# Tuning an antibody against an HxlR-type helix-turn-helix protein

The target, an HTH hxlR-type domain-containing protein from the Bacteroidota/Chlorobiota group: MKKKVFIDQKPLHCPSQLRAIHDTMDILSGKWKITIIGCLSFGDKRFMDLMREVKGIGSKMLSKELHELEINGLISRTVQPTKPVTVEYALTAYGKTLRPILWEMADWGQHHRVKVKATFNGEVDNG

The starting antibody Fv: VH: QVQLQQSGPRLVRPSQTLSLTCAISGDSSSSSSDYWSWIRQSPSRGLEWLGRTRLRRSGRNYYAVSVKSRITVNPDTSRNQFTLQLNSVTPEDTALYYCARLAFIDGGLIVFDYWGQGTLVTVSS VL: QSALTQPASVSGSPGQSITISCTGTSSGDVSGFIASWYQQHPDKAPKVLLYDNNERPSGVSSRFSGSKSGNTASLTISGLQAEDQADYHCSSVTSNRLHVFGGGTKLTVL

Here is the predicted structure of the unmutated complex.
């Protein structure tokens, strides 16, 4: 018998929860999207800034990933009056709602790294 | 509207433990994604974040490097409050202590958006 | 020693604009340096003034604006008023997601 988990005092069941997680992963899956969103969480970036900060990405792939994020309404693109003309990317208000999710992923990942290191070396988790 | 009410002794002797409590009221205090922090203020060091905890979900506590060997922040979900314990205090721990909520605002980065009234704690013989 | 450096004091006359700087050190372990700003009147707790470098919470006057260039965030107060006399603190997070504050800036309105 599956144990029901409550959200806001209503039962949650497994198929609904999994579909919601998959909806998130449909947007965030892939090698680059999470890293690009993470970089933009720290401020607006120009294309060449993202090329430097997202290690290993090529320019065609970065352009493709930025286009997909824009179509999903997660980033905005602004043409800047520079010489030569440059494009600046930013998280939209909607895109910024992913920051708490990325924060939780980073928190878990740091804990996991400490746990793996402590297990391998016999070290105590310092919290 | 979130409100934080602090309580605890204002005078602590050197080498003892400083203990403060922060009681939370208001509708948004039930959010599981929020952190609850202690911050202190002194003329020589200004504002100094000390540590944070979760209240309504399990999670790792984080502490400032300067105090991490002496500090514990304890959630008490049943009373909707959290505590600060700072062991082995010295006069350098004399400060105005605040509790605060650490939350994401409108999808922005984490900020301290609600603060307690402050408790001046003196560490002296 | 603070990862974030602010001037100790600034002053201005009513109606003028003033700017308070907040500079991250390269050794300060600040994670990409995104600033929040807090206003603190005497005997009061700090209040959020700006977050995300330049975003205002509801209820904060548009006279307060923020910017960031390189490793320096700036708070600008335009149309300075007497009630703006307060301490101003910048804050950010380190790469280990710990919080840091600048030393604070006392604003005097002349």
């Amino acid at each position: 018998m599956k144990k029901k988990v409550f959200i806001d005092q209503k039962p949650l069941h497994c198929p609904s929860q999994l579909r919601a997680i998959h909806d998130t992963m449909d947007i965030l899956s892939g090698k680059w999207k999470i890293t690009i969103i993470g970089c933009l969480s720290f401020g607006d970036k120009r294309f060449m800034d993202l090329m430097r900060e997202v290690k290993g990405i090529g320019s065609k792939m970065l352009s493709k990933e930025l286009h997909e994020l824009e179509i999903n309404g997660l980033i905005s693109r602004t043409v800047q009056p520079t010489k030569p003309v440059t494009v600046e990317y930013a998280l939209t208000a909607y895109g910024k709602t992913l920051r708490p999710i990325l924060w939780e992923m980073a928190d878990w990942g740091q804990h996991h790294r400490v746990k793996v290191k402590a297990t391998f070396n016999g070290e105590v988790d310092n919290g | 509207q979130v409100q934080l009410q602090q309580s605890g002794p204002r005078l602590v002797r050197p080498s003892q433990t400083l203990s403060l409590t922060c009681a939370i009221s208001g509708d948004s205090s039930s959010s599981s994604s929020d952190y609850w922090s202690w911050i202190r203020q002194s003329p020589s060091r200004g504002l100094e974040w000390l540590g944070r905890t979760r209240l309504r979900r399990s999670g790792r506590n984080y502490y400032a490097v300067s105090v991490k060997s002496r500090i514990t922040v304890n959630p008490d979900t049943s009373r909707n409050q959290f505590t600060l314990q700072l062991n082995s205090v010295t006069p350098e721990d004399t400060a105005l202590y605040y509790c605060a909520r650490l939350a994401f605002i409108d999808g922005g980065l984490i900020v301290f958006d609600y603060w307690g009234q402050g408790t001046l704690v003196t560490v002296s013989s | 020693q603070s990862a974030l450096t602010q001037p100790a004091s600034v002053s201005g006359s009513p109606g003028q604009s003033i700017t308070i700087s907040c500079t991250g050190t390269s050794s300060g372990d600040v994670s990409g340096f995104i600033a929040s700003w807090y206003q603190q009147h005497p005997d009061k707790a700090p209040k959020v003034l700006l977050y995300d470098n330049n975003e205002r919470p509801s209820g904060v006057s548009s006279r307060f604006s923020g910017s960031k260039s390189g490793n320096t965030a700036s708070l600008t107060i335009s149309g300075l008023q007497a009630e703006d006399q307060a301490d101003y603190h910048c804050s950010s997070v380190t790469s280990n997601r710990l919080h840091v504050f600048g030393g604070g800036t006392k604003l005097t309105v002349l």

Antibody residues are marked HC (heavy chain) or LC (light chain), and unmarked residues belong to the target. Numbering is sequential along each chain and follows no antibody scheme.

The site is mostly helical. One stretch presents Arg99, Pro100 and Trp103 alongside the acidic Glu104 and Asp107, while Phe42 offers a separate aromatic surface. The starting antibody gathers side chains from both chains around Trp103, meets the acids with arginines, and pairs LC Asp52 with Arg99.

All structures and outcomes here are model predictions, untested by experiment. Each mutant is compared with the parent sequence, meaning the best design up to that point.

## 1. HC Phe104Val

Does the HC Phe104Val mutant show enhanced affinity over the parent sequence?

Prediction: No, greatly diminished.

HC Phe104, in CDR-H3, lies against target Arg99, Pro100 and Trp103. With valine there, the antibody has no reliably modelled position on the target. Valine is also hydrophobic, but it is probably too short to cover the surface that a flat ring spans. The phenylalanine stays.

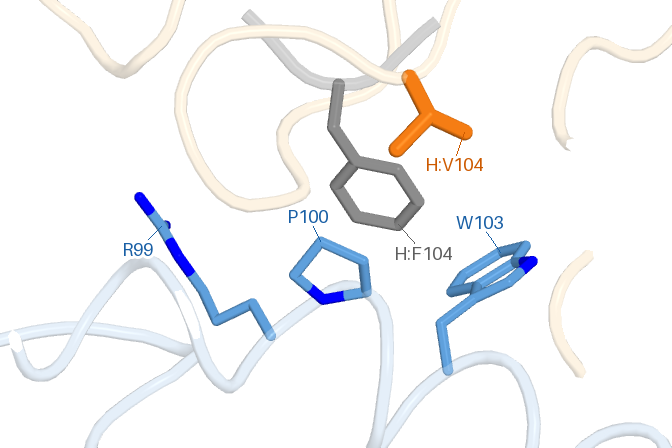
HC Phe104Val, with the old side chain in gray, the new one in orange, and target Arg99, Pro100 and Trp103 in blue. Dashes in these pictures mark polar contacts in a single prediction; some don't hold up in repeat predictions, and the text doesn't count them.

## 2. HC Arg52Ser + HC Phe104Asn + HC Gly107Ala

Is binding lower or higher after HC Arg52Ser + HC Phe104Asn + HC Gly107Ala?

Prediction: Much lower.

In the parent sequence, HC Arg52 in CDR-H2 grazes target Trp103, and HC Gly107 in CDR-H3 just reaches Lys96 and Arg99. The mutant gives no dependable complex. Trading the HC Phe104 ring for a small polar amide is a plausible cause, given the valine result, but the three effects cannot be separated.

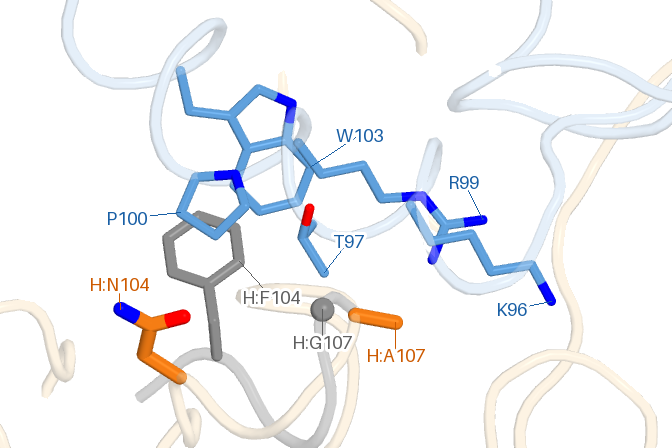
HC Phe104Asn and HC Gly107Ala beside target Lys96, Thr97, Arg99, Pro100 and Trp103.

## 3. LC Arg97Gly

What is the effect of LC Arg97Gly on binding?

Prediction: Unfavourable; binding suffers.

LC Arg97, in CDR-L3, rests against target Trp103 and Ala106, forms a salt bridge with Asp107 and hydrogen-bonds to Gln110. Glycine has no side chain for any of these jobs and may also loosen the loop. That likely explains the loss, although the mutant's placement is too uncertain to inspect.

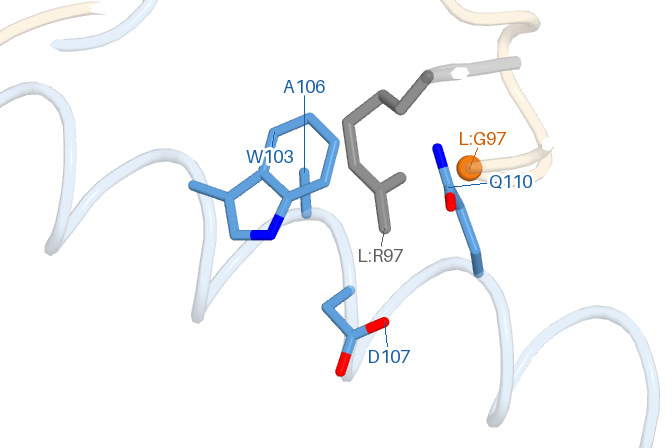
LC Arg97Gly with target Trp103, Ala106, Asp107 and Gln110.

## 4. HC Arg52Tyr + HC Phe104Tyr + LC Gly32Ala

Is binding better after HC Arg52Tyr + HC Phe104Tyr + LC Gly32Ala, or not?

Prediction: It's far worse.

HC Arg52 only brushes target Trp103, as LC Gly32 in CDR-L1 does Phe42. Tyrosine keeps the ring at HC 104 but adds a hydroxyl, which may fit poorly against Pro100 and Trp103. No convincing bound structure emerges, however, and either of the other substitutions could be responsible.

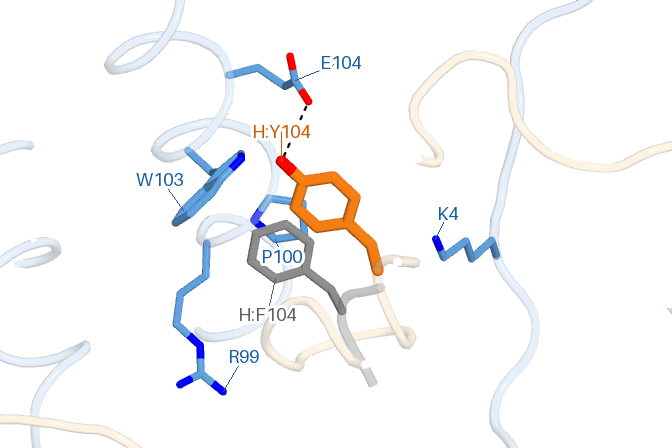
HC Phe104Tyr near target Arg99, Pro100, Trp103 and Glu104.

## 5. HC Leu102Ala

Does HC Leu102Ala raise, lower or preserve binding?

Prediction: It raises it.

Neither residue at this CDR-H3 position makes a lasting target contact, so the changes appear elsewhere. HC Tyr35 moves its hydrogen bond from target Trp103 to Asp107, HC Arg52 settles against Trp103, and HC Arg54 gains a salt bridge with Asp107. HC Arg60 stops packing against His111.

A smaller side chain may let the neighbouring loops seat differently on the helix. This mutant becomes the parent sequence.

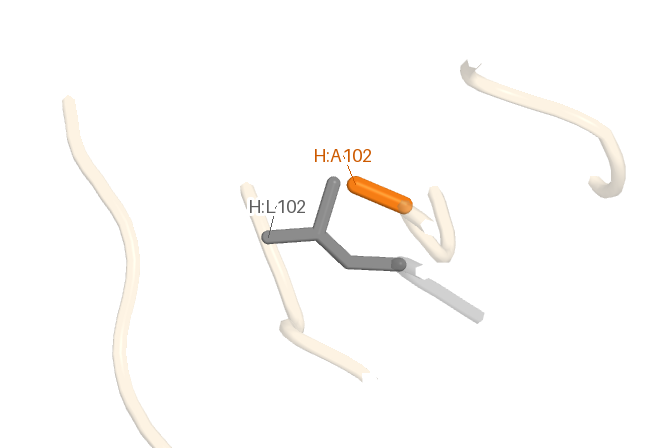
HC Leu102Ala, with no target residue close enough to be drawn.

## 6. HC Gly59Ile + HC Arg60Val + HC Gly107Phe

Does HC Gly59Ile + HC Arg60Val + HC Gly107Phe enhance affinity over the new parent sequence?

Prediction: Yes, it is enhanced.

HC Phe107 keeps the glycine's backbone hydrogen bond to target Arg99 and adds packing against Lys96, Thr97 and Pro100. In CDR-H2, HC Ile59 lightly touches Asp107 and His111, where glycine had no steady contact. HC Val60 retains the arginine's contact with Gln110 but not with Val114. Hydrogen bonds to Gln110 from HC Tyr62 and LC Arg97 disappear.

The new ring is an appealing explanation, since proline and the hydrocarbon stem of lysine suit an aromatic partner, but its contribution is not isolated. All three substitutions are carried forward.

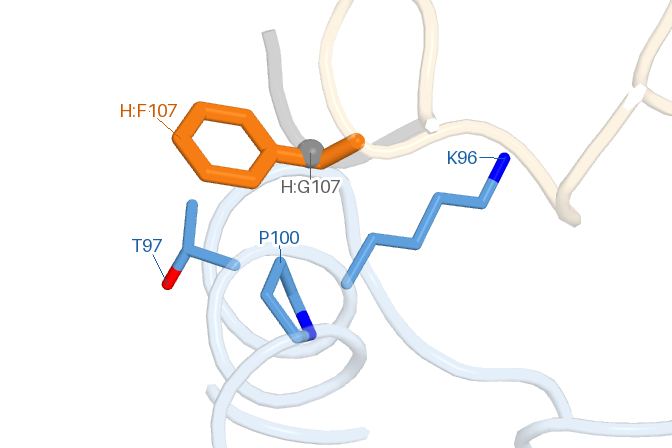
HC Gly107Phe with target Lys96, Thr97 and Pro100.

## 7. HC Gly108Ala + LC Asp52Ile + LC Arg97Lys

Is binding lower or higher after HC Gly108Ala + LC Asp52Ile + LC Arg97Lys?

Prediction: Far lower.

LC Asp52, in CDR-L2, forms salt bridges with target Lys96 and Arg99, which isoleucine cannot do. Alanine adds bulk where HC Gly108 skims Arg99, and lysine changes the group that LC 97 offers Asp107. Any of these might contribute, and the mutant cannot be placed with confidence.

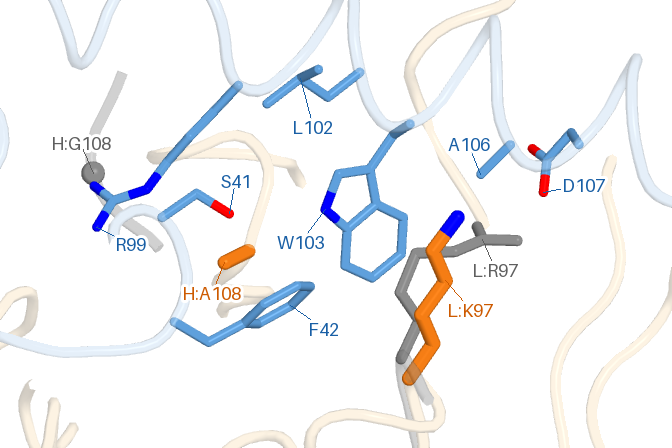
LC Arg97Lys and HC Gly108Ala laid onto the parent's pose, near target Phe42, Arg99, Trp103 and Asp107.

## 8. HC Ser33Thr

How does HC Ser33Thr affect binding?

Prediction: The effect is neutral; binding is about the same.

HC Ser33, in CDR-H1, makes only glancing contact with target Glu104, and threonine makes none that persists. A conservative swap at the rim seems to matter little. The parent sequence keeps its serine.

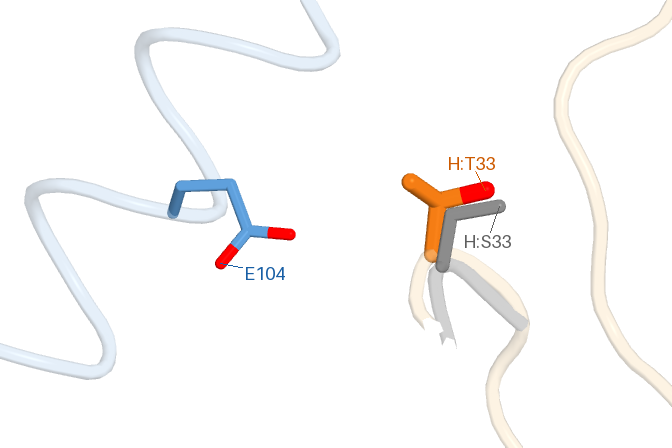
HC Ser33Thr beside target Glu104.

## 9. HC Gly108Asp + HC Leu109Arg + LC Ser95Val

Is binding better after HC Gly108Asp + HC Leu109Arg + LC Ser95Val, or not?

Prediction: No, it's much worse.

HC Leu109, in CDR-H3, leans on target Phe42, which LC Ser95 in CDR-L3 just reaches. Arginine brings charge to this hydrophobic contact. Aspartate at HC 108 could in principle pair with Arg99, but losing glycine may strain the loop. Without a trustworthy complex, the cause stays open.

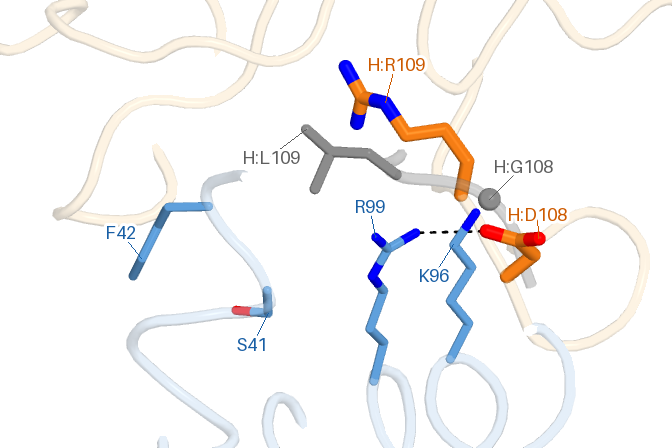
HC Leu109Arg and HC Gly108Asp with target Ser41, Phe42, Lys96 and Arg99.

## 10. LC Arg97Lys

Does LC Arg97Lys alone raise, lower or preserve binding?

Prediction: It lowers it.

Lysine keeps the salt bridge with target Asp107 and the packing against Phe42 and Trp103, and adds a hydrogen bond to the Trp103 backbone. But it loses Ala106, and other contacts go too: HC Arg54 with Asp107, HC Arg57 with Glu104, and HC Phe104 with Arg99. Charge alone appears insufficient, and arginine's longer reach and flat tip may help align the wider interface.

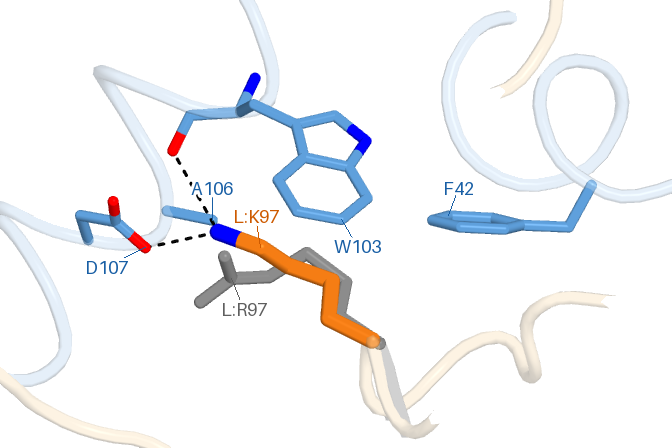
LC Arg97Lys with target Phe42, Trp103, Ala106 and Asp107.

## 11. LC Ile34Lys

Does the LC Ile34Lys mutant show enhanced affinity over the parent sequence?

Prediction: No, sharply diminished.

LC Ile34, in CDR-L1, sits against target Phe42 and Gly43. With lysine, no clear binding arrangement is found. A positive charge is probably costly on this nonpolar patch, particularly with Arg99 nearby.

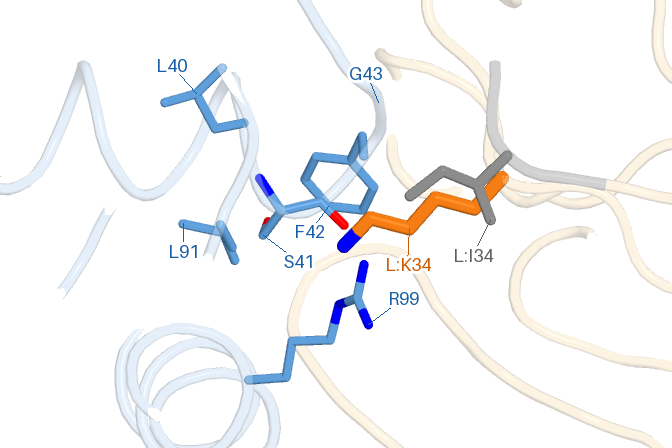
LC Ile34Lys laid onto the parent's pose, near target Ser41, Phe42, Gly43 and Arg99.

## 12. LC Ser95Pro

Is binding lower or higher after LC Ser95Pro?

Prediction: Neither; essentially the same.

Serine and proline both make only marginal contact with target Phe42. CDR-L3 apparently tolerates a more rigid residue here without gaining from it. The substitution is not carried forward.

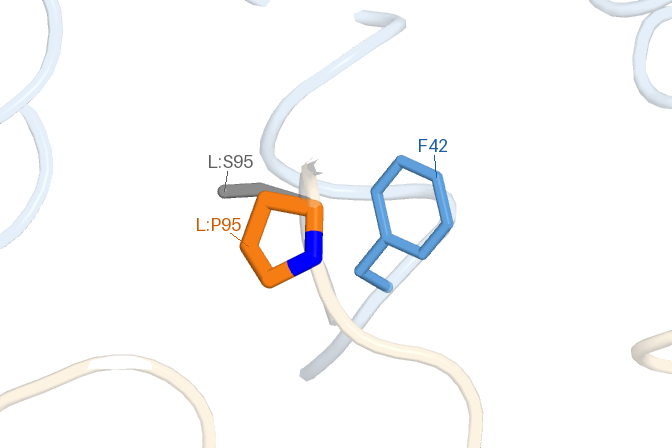
LC Ser95Pro beside target Phe42.

## 13. LC Arg97Leu

What does LC Arg97Leu do to binding?

Prediction: The effect is strongly unfavourable.

Leucine still touches target Phe42 and Trp103 but gives up Ala106 and the Asp107 salt bridge. Lysine keeps that bridge and costs less, suggesting that charge matters. Uncharged glycine also costs less, albeit in an earlier parent sequence, so leucine's branched, greasy bulk near an acid may carry its own penalty.

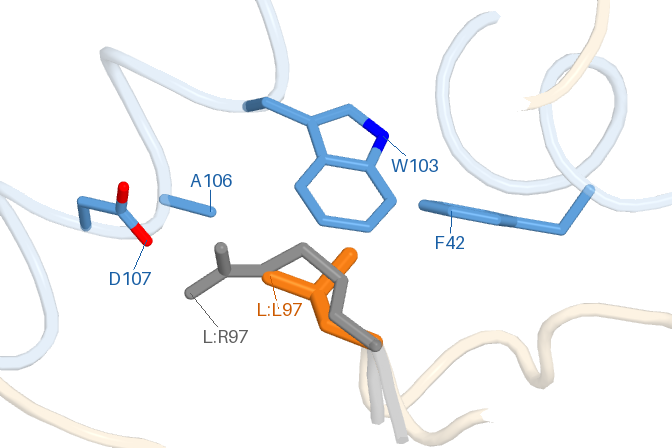
LC Arg97Leu with target Phe42, Trp103, Ala106 and Asp107.

## 14. HC Arg52Met

Is binding better after HC Arg52Met, or not?

Prediction: It's worse, by a wide margin.

In the current parent sequence, HC Arg52 lies against target Trp103, which methionine hardly reaches. HC Tyr35 gains a hydrogen bond to Trp103, and LC Ser95 gains packing against Phe42. LC Arg97 bonds to the Trp103 backbone but loses Ala106.

These mixed changes do not fully explain so large a drop. One possibility is the loss of a cation–π attraction between arginine and the tryptophan ring.

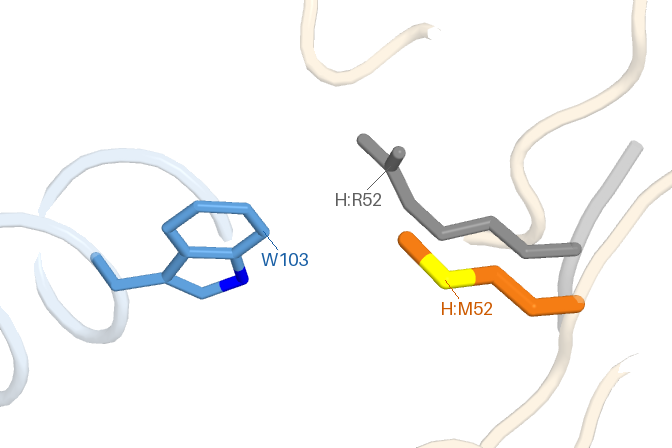
HC Arg52Met beside target Trp103.

## 15. HC Arg54Tyr + LC Val93Leu + LC Thr94Leu

Does HC Arg54Tyr + LC Val93Leu + LC Thr94Leu raise, lower or preserve binding?

Prediction: It lowers it greatly.

Tyrosine cannot replace the salt bridges from HC Arg54, in CDR-H2, to target Glu104 and Asp107. In CDR-L3, LC Val93 fits against Phe42 and Trp103 while LC Thr94 grazes Phe42, so larger leucines could crowd those rings. The modelled complex is too uncertain to tell lost charge from poor fit.

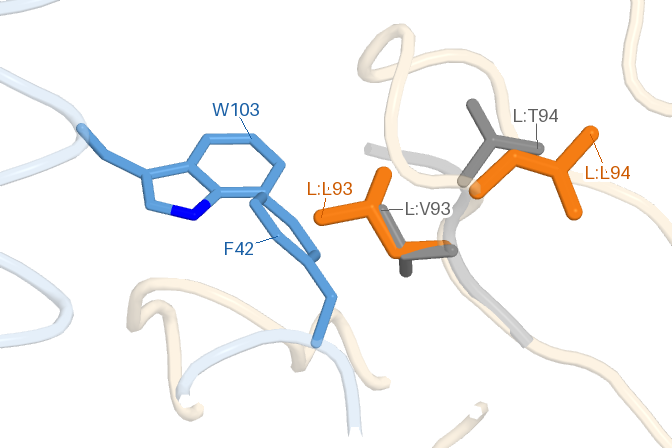
LC Val93Leu and LC Thr94Leu laid onto the parent's pose, with target Phe42 and Trp103.

## 16. HC Arg52Phe + LC Asp52Tyr + LC Arg97His

Does HC Arg52Phe + LC Asp52Tyr + LC Arg97His enhance affinity over the parent sequence?

Prediction: No, it is severely diminished.

Rings replace three charged side chains: HC Arg52 on target Trp103, LC Asp52 facing Lys96 and Arg99, and LC Arg97 paired with Asp107. Histidine is shorter than arginine and mostly neutral. No credible docking results, plausibly because several electrostatic interactions go at once, though the share of each is unknown.

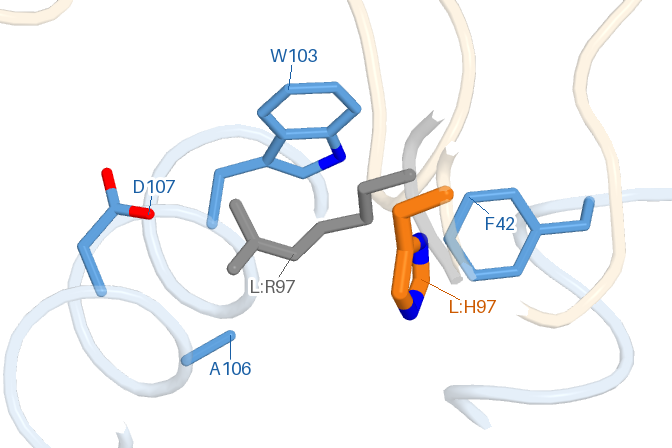
LC Arg97His laid onto the parent's pose, with target Phe42, Trp103, Ala106 and Asp107.

## What this target wants from a binder

The best design is mutant 6, which carries HC Gly59Ile + HC Arg60Val + HC Leu102Ala + HC Gly107Phe. It is predicted to bind far better than the starting antibody, with a confidently modelled interface.

Its sequence: VH: QVQLQQSGPRLVRPSQTLSLTCAISGDSSSSSSDYWSWIRQSPSRGLEWLGRTRLRRSIVNYYAVSVKSRITVNPDTSRNQFTLQLNSVTPEDTALYYCARAAFIDFGLIVFDYWGQGTLVTVSS VL: QSALTQPASVSGSPGQSITISCTGTSSGDVSGFIASWYQQHPDKAPKVLLYDNNERPSGVSSRFSGSKSGNTASLTISGLQAEDQADYHCSSVTSNRLHVFGGGTKLTVL

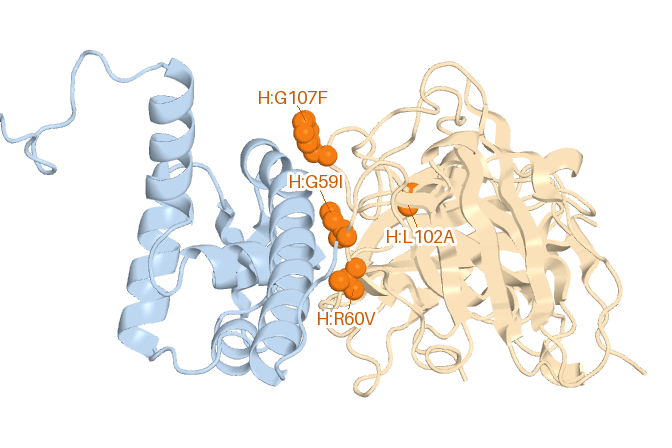
The final complex, with the target in pale blue, the antibody in pale orange, and side chains that differ from the start as orange spheres.

The predictions favor hydrophobic cover for target Pro100, Trp103 and Phe42. Phenylalanines at HC 104 and HC 107 meet Pro100, while HC Tyr35, HC Ile110 and LC Val93 join HC Phe104 around Trp103. The aliphatic HC Leu109 and LC Ile34 cover Phe42.

Around that core, they favor complementary charges: HC Arg54 and HC Arg57 facing Glu104, HC Arg54 and LC Arg97 facing Asp107, and LC Asp52 facing Lys96 and Arg99. HC Tyr35 and HC Tyr62 add hydrogen bonds to Asp107. Single substitutions give the clearest support for phenylalanine at HC 104, isoleucine at LC 34, and arginine at both LC 97 and HC 52, each of those arginines lying against Trp103. Alanine is also preferred to leucine at HC 102, away from direct contact.

The predictions argue against shrinking HC Phe104, putting charge on the Phe42 patch at LC 34, or replacing HC Arg52 or LC Arg97, the latter even with lysine. The rim positions HC 33 and LC 95 accept the substitutions tried, with no expected gain in binding.